The target is CoA pyrophosphatase.

Target sequence: MTWRSTGELLVPADSLPTWVQPVAQFASSTHVSQLTRFVPTTGAGRHAAVLILLGEGPEVVLVQRAGGDALHSGQPAFPGGVVELSDTDSVDAALRETYEEIGVAQDEVTPFALLPDLLIPVSDFVVSPVLALWRAPHEVSATDLNEISSVHRIPIRDLAAAGNRCSVRHPSGFVSPGFEVSSMLVWGFTAGILNGLLREAGWEEPWDSERVITLSG

Starting minibinder sequence: SKEWLEEILEIIEEMLEEDNFDDLYEIYKILKRNKDDDDDEEVRELVFEFLFFFYYEYDFILSILSKSGPEERKEIMREVLRNMKERLEEALSR

Predicted complex (target, then binder):
Amino acid sequence: MTWRSTGELLVPADSLPTWVQPVAQFASSTHVSQLTRFVPTTGAGRHAAVLILLGEGPEVVLVQRAGGDALHSGQPAFPGGVVELSDTDSVDAALRETYEEIGVAQDEVTPFALLPDLLIPVSDFVVSPVLALWRAPHEVSATDLNEISSVHRIPIRDLAAAGNRCSVRHPSGFVSPGFEVSSMLVWGFTAGILNGLLREAGWEEPWDSERVITLSG
Amino acid sequence: SKEWLEEILEIIEEMLEEDNFDDLYEIYKILKRNKDDDDDEEVRELVFEFLFFFYYEYDFILSILSKSGPEERKEIMREVLRNMKERLEEALSR
Repeated sequence: MTWRSTGELLVPADSLPTWVQPVAQFASSTHVSQLTRFVPTTGAGRHAAVLILLGEGPEVVLVQRAGGDALHSGQPAFPGGVVELSDTDSVDAALRETYEEIGVAQDEVTPFALLPDLLIPVSDFVVSPVLALWRAPHEVSATDLNEISSVHRIPIRDLAAAGNRCSVRHPSGFVSPGFEVSSMLVWGFTAGILNGLLREAGWEEPWDSERVITLSG
Repeated sequence: SKEWLEEILEIIEEMLEEDNFDDLYEIYKILKRNKDDDDDEEVRELVFEFLFFFYYEYDFILSILSKSGPEERKEIMREVLRNMKERLEEALSR
């Protein structure tokens, strides 16, 4: 059993728009140890996949899931879910979940790279982040409001803007990246990936890491 | 000094025995209350990992549970709790 410790290109780099190529380079050269301290030692865990859906602008798609609680009041996330037996691979799972959640059809999307598999240590999930190009972005909405409360197309410039960047302090004392966009706080797993993307694609702008938001319990 | 870890272990064991996972949040409350009370490096790392779960993984778990049938929900929650139990027992044995 193996899991992916290094990213992989799925299509020739020269088939991608120029603005995408730094992201493809990032994915193809990135080792999991550059993204997280938590590295899978086996392939035994449950698998999930998420879709990092990028459109010209550039912009990225996040969803806000319905039914949050006091701890997770609808935290923004990438579209995605569990890899099912009927899926051929993590790319297939990410595309299926995105269609089910926000109605973006698979023929609108070009998966172009895989980031390394990421371990969620307590639950023992292994998450495969799939980078994809949305060739002609359009307005979308949640397919089922009981699952997804809202869908957001977020300009990368808004994620990079210094006034929207923050550090998030967790009750553990851990401090990690955060983003305040579209009246949402993006943090946790999703913000970690977005932070790495901005830095490695060369989209990051200077920001004040001393601006801290403390998560309450 | 280890009584609150044993309390968490008892909560996990009861949830596994009853297939009733409503008390997961009680584990978070105990962790938050005690996160600064122990000098043992391995206990501090355990607390960090469990609080990390509640702040990085829980939204993902809630999403999965909302999409799963009743038996798959139980299987997922049992696996999460068994993993937590294993890590907790390792810390208590030291």

All structures and binding effects described here are computed predictions, not measurements.

## Mutant 1: E79H

The predicted verdict on E79H is an improved binder. In binder helix 4, Glu79 forms a salt bridge with target Arg46 but lies near the negative charge of target Asp124. His79 gives up the bridge and instead rests against Asp124 and hydrogen-bonds to it. Relief of the repulsion probably outweighs the lost pairing. E79H enters the baseline.

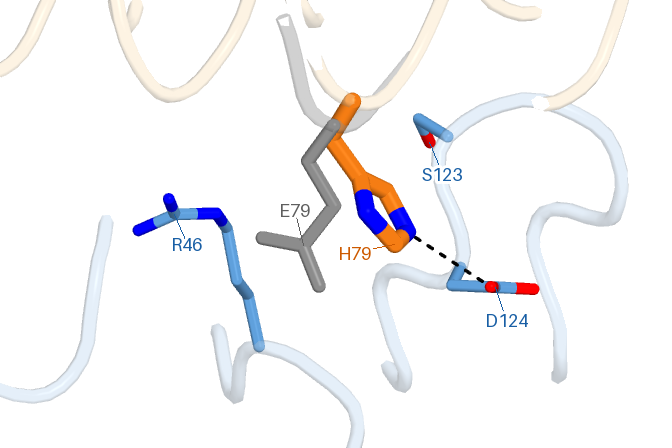
E79H, with the old side chain in gray, the new one in orange, and target Arg46, Ser123 and Asp124 in blue. The close-ups each come from a single predicted structure, whose polar contacts are dashed; a bond that most other predictions lack is treated as absent in the text.

## Mutant 2: I64L

For I64L, predicted affinity is similar to the baseline's. Ile64, in binder helix 3, touches target Val82 and Phe125. Leucine keeps Phe125 and trades Val82 for Ala48 and Gly81, while binder Phe60 shifts from target Ala48 to Phe189. The nonpolar contacts seem to rearrange without net gain. Ile64 stays.

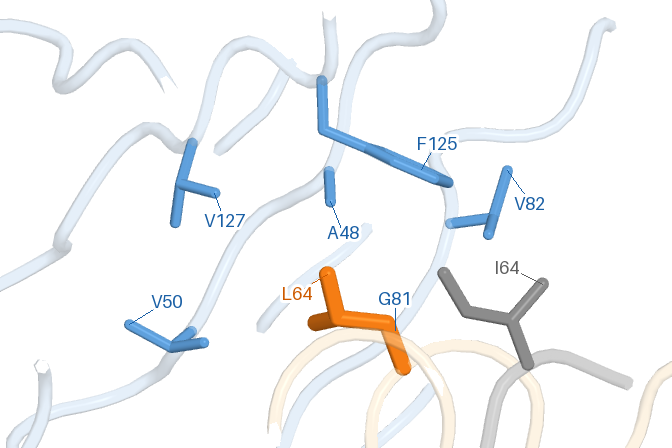
I64L with target Ala48, Gly81, Val82 and Phe125.

## Mutant 3: D59S

Following D59S, modelled binding is essentially unaltered. Asp59 in binder helix 3 lies against target His72 and Gln75; serine keeps the former contact and hydrogen-bonds to the latter. Binder Phe54 and Tyr58 lose target Leu71, and Tyr58 loses its hydrogen bond to target Asp69, perhaps offsetting the new bond. The edit is dropped.

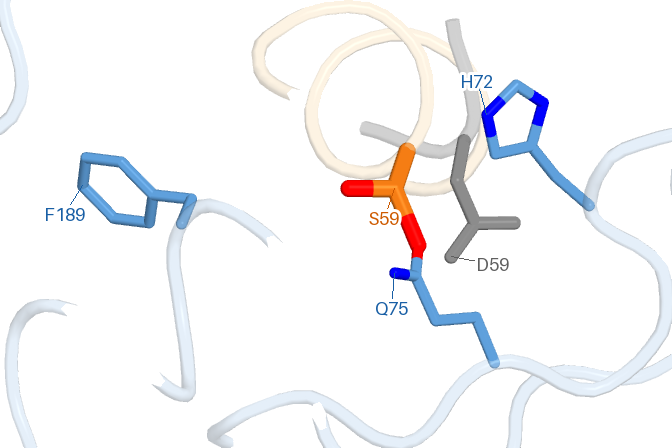
D59S with target His72, Gln75 and Phe189.

## Mutant 4: I76V

Bearing I76V, the binder is predicted to bind more strongly. Valine, one carbon smaller, meets the same target residues from helix 4, Arg46 and Phe125. Elsewhere, binder Phe60 trades target Ala48 and Phe125 for Phe189, binder Ile64 reaches Ala48, and the backbone of binder Ser63 hydrogen-bonds to target Arg65. The smaller side chain may let helix 3 settle differently. I76V is carried forward.

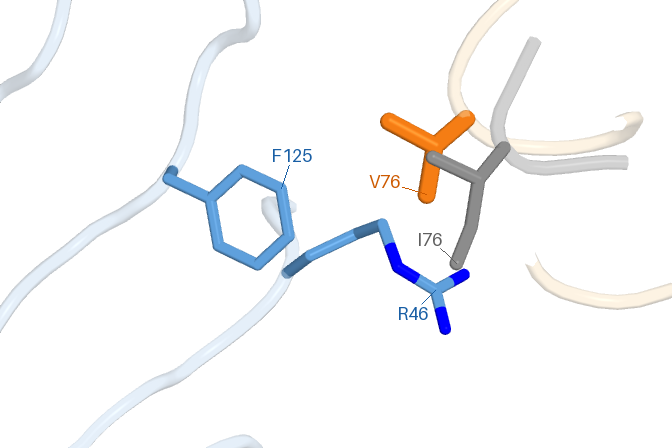
I76V with target Arg46 and Phe125.

## Mutant 5: I64K and R87M

The prediction for I64K with R87M is severely impaired binding. Binder Ile64 sits among target Ala48, Gly81, Val82 and Phe125, whereas Arg87 in binder helix 4 has no lasting target contact. The mutant cannot be placed reliably on the target, so its contacts are unknown. Burying a charge in a nonpolar patch is a plausible cause, but neither edit is tested alone. Both are discarded.

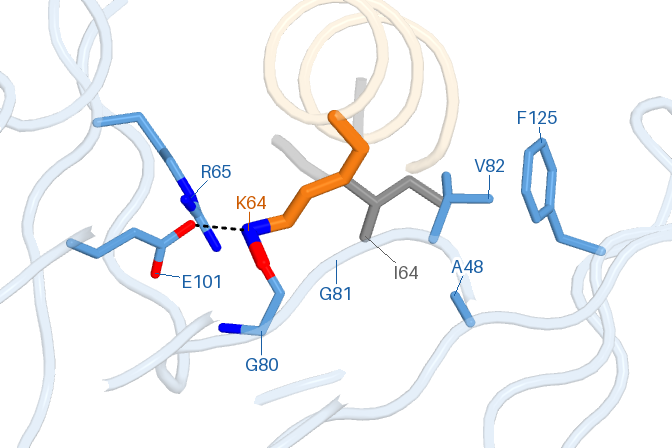
I64K with target Ala48, Arg65, Gly81, Val82 and Phe125.

## Mutant 6: K32L and E49L

With K32L and E49L, the complex is expected to be tighter than the baseline's. Binder Lys32 (helix 2) only grazes target Gly217, and binder Glu49 (helix 3) hardly reaches target Val122. Leu32 now meets target Pro171, and Leu49 covers target Phe38, Pro121 and Val122. Nearby hydrogen bonds also shift, with binder Lys35 losing one to the Pro171 backbone. Leucine likely suits these nonpolar surfaces better than charged side chains do, though the credit cannot be divided. Both edits join the baseline.

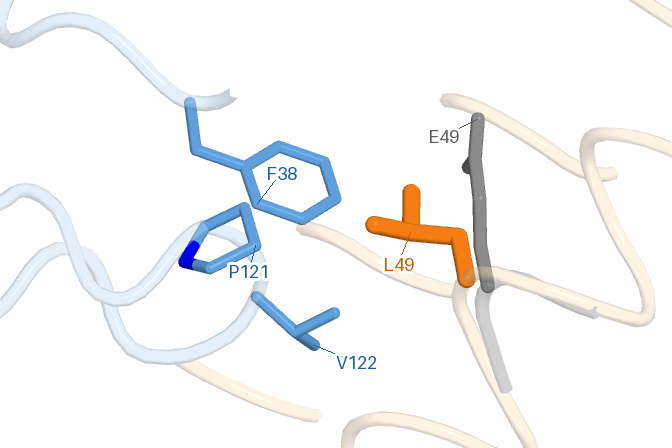
E49L with target Phe38, Pro121 and Val122.

## Mutant 7: F52Y

The computed verdict on F52Y is an equivalent binder. Either ring at this helix 3 position lies against target Phe38 and Pro121, and the added hydroxyl finds no hydrogen-bond partner on the target. Phe52 stays.

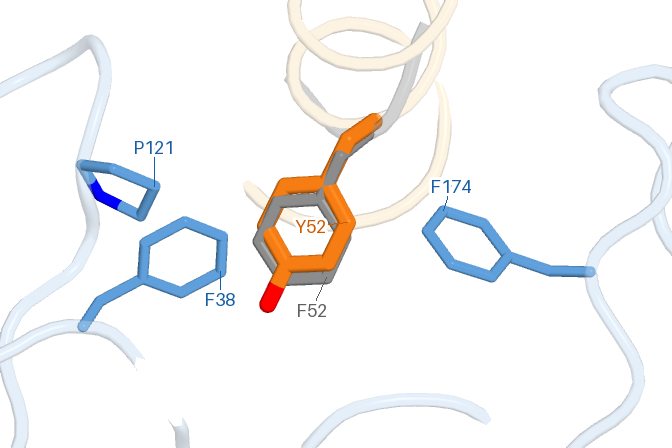
F52Y with target Phe38, Pro121 and Phe174.

## Mutant 8: F53L

For F53L, predicted affinity is lower than the baseline's. Both side chains reach target Val122 from helix 3, but binder Met84 now loses Val122, and binder Asp59 loses a hydrogen bond to the backbone of target Gly74. The larger ring may support the packing around Val122 in a way leucine cannot. The edit is dropped.

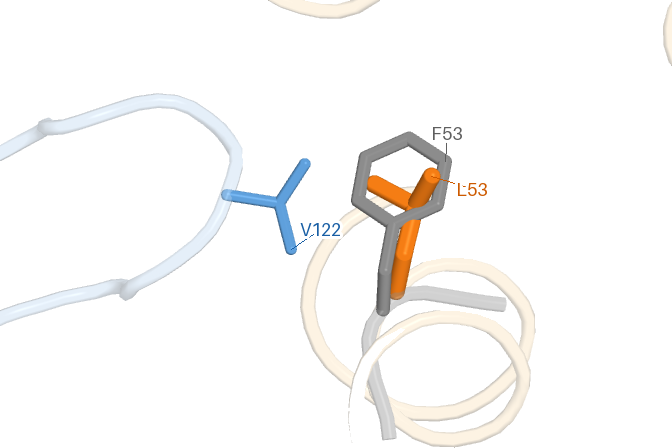
F53L with target Val122.

## Mutant 9: Y55P

Following Y55P, modelled binding is reduced. Binder Tyr55 contacts target Pro171 and Trp187, and proline retains only Trp187. Neighbouring binder Tyr56 loses its hydrogen bonds to target His170 and Ser176. Proline has no backbone NH and may distort helix 3 in the middle of the interface. The baseline is unchanged.

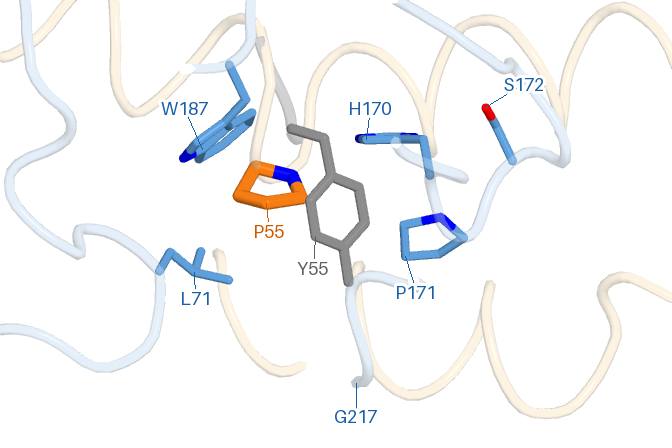
Y55P with target His170, Pro171, Ser172 and Trp187.

## Mutant 10: I61M

Bearing I61M, the binder is predicted to bind about as strongly as before. Ile61 in binder helix 3 touches target Ser123 and Phe125; methionine keeps only Phe125, which binder Leu65 now also reaches. The bond from binder Asp59 to target Gly74 disappears here too, so its loss alone is unlikely to explain F53L. Ile61 stays.

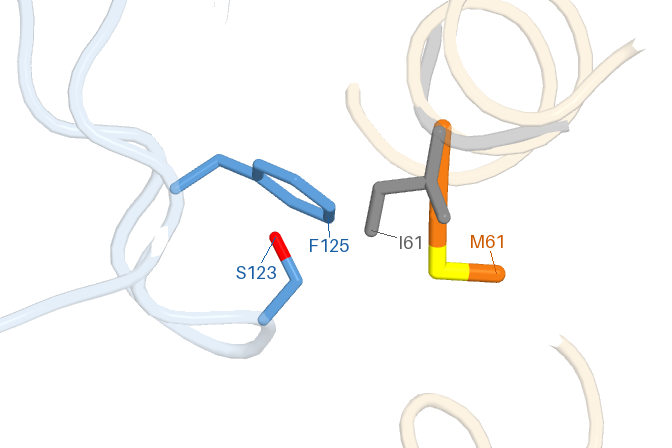
I61M with target Ser123 and Phe125.

## Mutant 11: Y55E

The prediction for Y55E is improved binding. In helix 3, tyrosine's contacts with target Pro171 and Trp187 give way to a glutamate that lies against target His170 and hydrogen-bonds to both the backbone and side chain of target Ser172. This polar fit probably drives the gain. Binder Tyr56 loses the same hydrogen bonds as in Y55P, which points to proline itself as that mutant's problem. Y55E is carried forward.

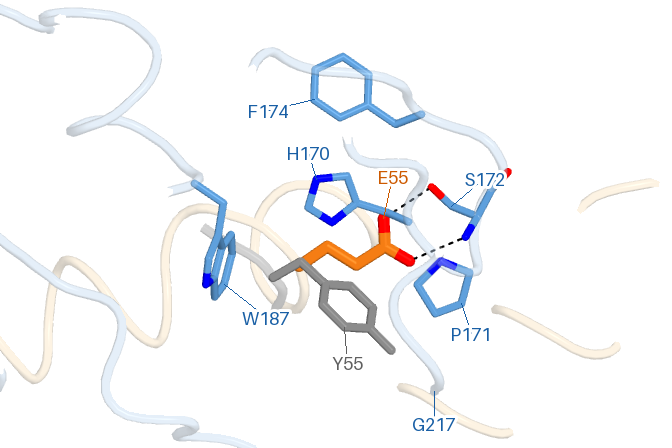
Y55E with target His170, Pro171, Ser172 and Trp187.

## Mutant 12: Y56I and S68K

With Y56I and S68K, the complex is expected to be about as tight as the baseline's. Tyr56 in binder helix 3 touches target His170, Phe174, Ser176, Gly188 and Phe189 and hydrogen-bonds to the Gly188 backbone; isoleucine retains only Phe174. In the following binder loop, Ser68 just brushes target Val82, whereas lysine lies against it and forms a salt bridge with target Glu84. A loss and a gain may cancel, but the edits are not tested separately. Neither is kept.

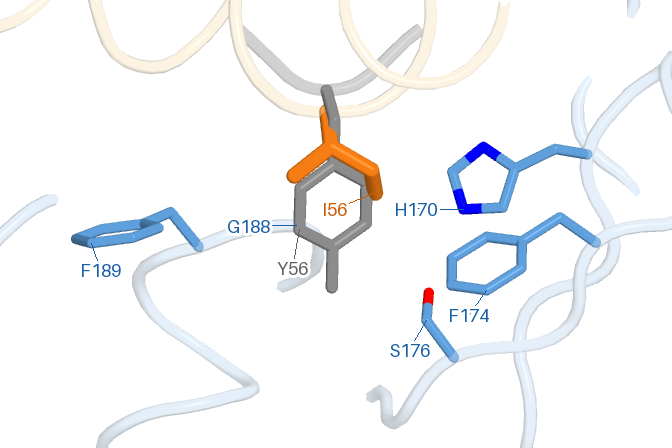
Y56I with target His170, Phe174, Ser176, Gly188 and Phe189.

## Mutant 13: K67R

K67R is predicted to give an equivalent binder. Binder loop residue Lys67 pairs with target Glu100 and touches Glu147. Arginine forms salt bridges with target Glu97, Glu100 and Glu147, but also approaches target Arg96. That repulsion, or the cost of stripping water from the charges, may absorb any benefit. Lys67 stays.

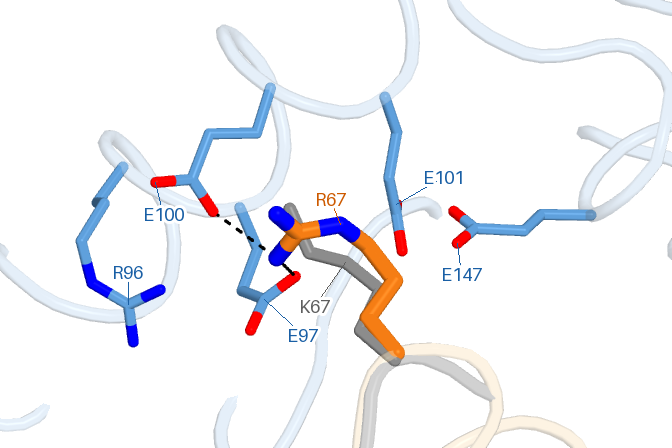
K67R with target Arg96, Glu97, Glu100, Glu101 and Glu147.

## Mutant 14: F52Y

For F52Y on the updated baseline, predicted affinity is again similar. Binder Phe52 now contacts target Phe38, Pro121, Phe174 and Phe189, and tyrosine keeps all but Phe189. The hydroxyl still makes no bond to the target and seems to offer this nonpolar site nothing. The edit is dropped.

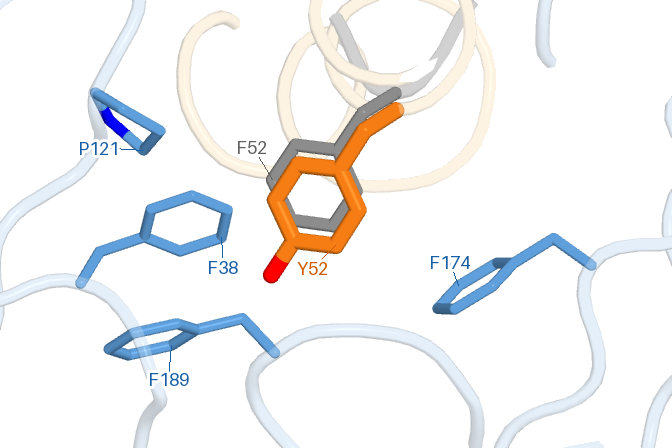
F52Y with target Phe38, Pro121, Phe174 and Phe189.

## Mutant 15: Y58S and I61V

Following Y58S and I61V, both in helix 3, modelled binding is about the same. Binder Tyr58 hydrogen-bonds to target Asp69 and rests on Leu71 and His72, while serine only skims Leu71. Binder Val61 keeps target Phe125 but loses Ser123. Binder Glu57 gains a hydrogen bond to Ser123, yet the contacts do not clearly explain why losing the ring is tolerated. Neither edit is kept.

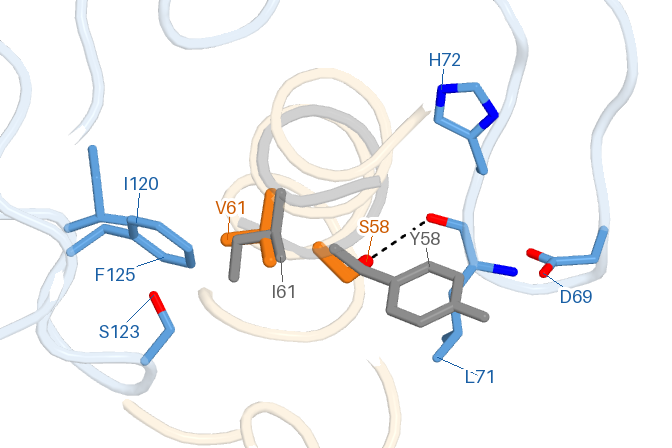
Y58S and I61V with target Asp69, Leu71, His72, Ser123 and Phe125.

## Mutant 16: I61V

Bearing I61V alone, the binder shows essentially unchanged predicted affinity. Like methionine, valine at this helix 3 position loses target Ser123 and holds Phe125, suggesting that the Ser123 contact is dispensable here. Ile61 stays.

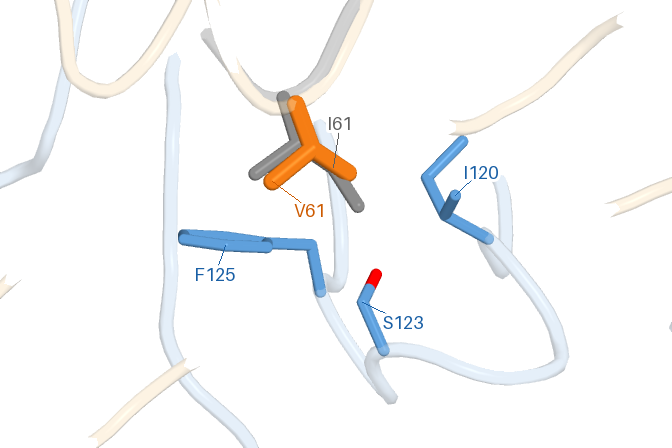
I61V with target Ile120, Ser123 and Phe125.

## Mutant 17: K67N

The prediction for K67N is roughly unaltered binding. The binder loop gives up its salt bridge to target Glu100 and its contact with Glu147, and asparagine hydrogen-bonds to target Glu97 and Glu101. A neutral donor apparently serves this acidic patch about as well as a positive charge. The edit is dropped.

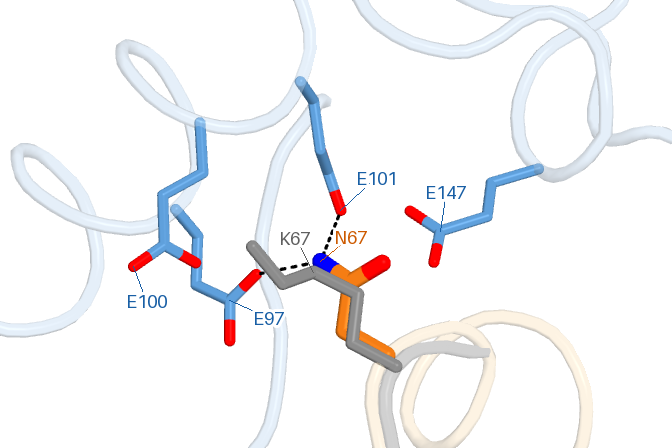
K67N with target Glu97, Glu100, Glu101 and Glu147.

## Final design

The best design carries K32L, E49L, Y55E, I76V and E79H. It is predicted to be a far better binder than the starting design, and its interface is modelled with confidence.

Final sequence: SKEWLEEILEIIEEMLEEDNFDDLYEIYKILLRNKDDDDDEEVRELVFLFLFFFEYEYDFILSILSKSGPEERKEVMRHVLRNMKERLEEALSR

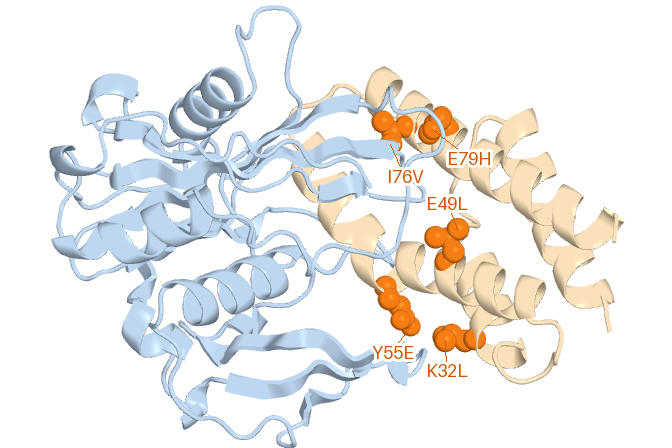
The final complex, with the target in pale blue, the binder in pale orange, and side chains that differ from the start as orange spheres.

## What this target wants

The predictions favor an interface carried by binder helix 3, flanked by helices 2 and 4. Its core is nonpolar: binder Leu49, Phe52 and Phe53 cover the surface around target Phe38, Pro121 and Val122, while binder Phe60, Ile61 and Ile64 cover the region around target Ile120, Phe125 and Val127. Binder position 53 prefers phenylalanine to leucine. Position 52 also accepts tyrosine, 61 valine or methionine, and 64 leucine. Leucines at binder positions 32 and 49 are favored as a pair over the original charges.

Around this core, the predictions favor glutamate at binder position 55 to bond with target Ser172, histidine at 79 to meet target Asp124, and the smaller valine at 76 beside target Arg46 and Phe125. Binder position 67 faces an acidic patch and takes lysine, arginine or asparagine about equally, so extra salt bridges there bring no predicted gain. Binder Glu57 hydrogen-bonds to the target backbone at Val122 and Ser123, though its importance, like that of binder Phe60, is untested.

The predictions argue against proline at binder position 55, glutamate facing target Asp124 and, most strongly, I64K combined with R87M, where a charge in the nonpolar patch is the likelier cause.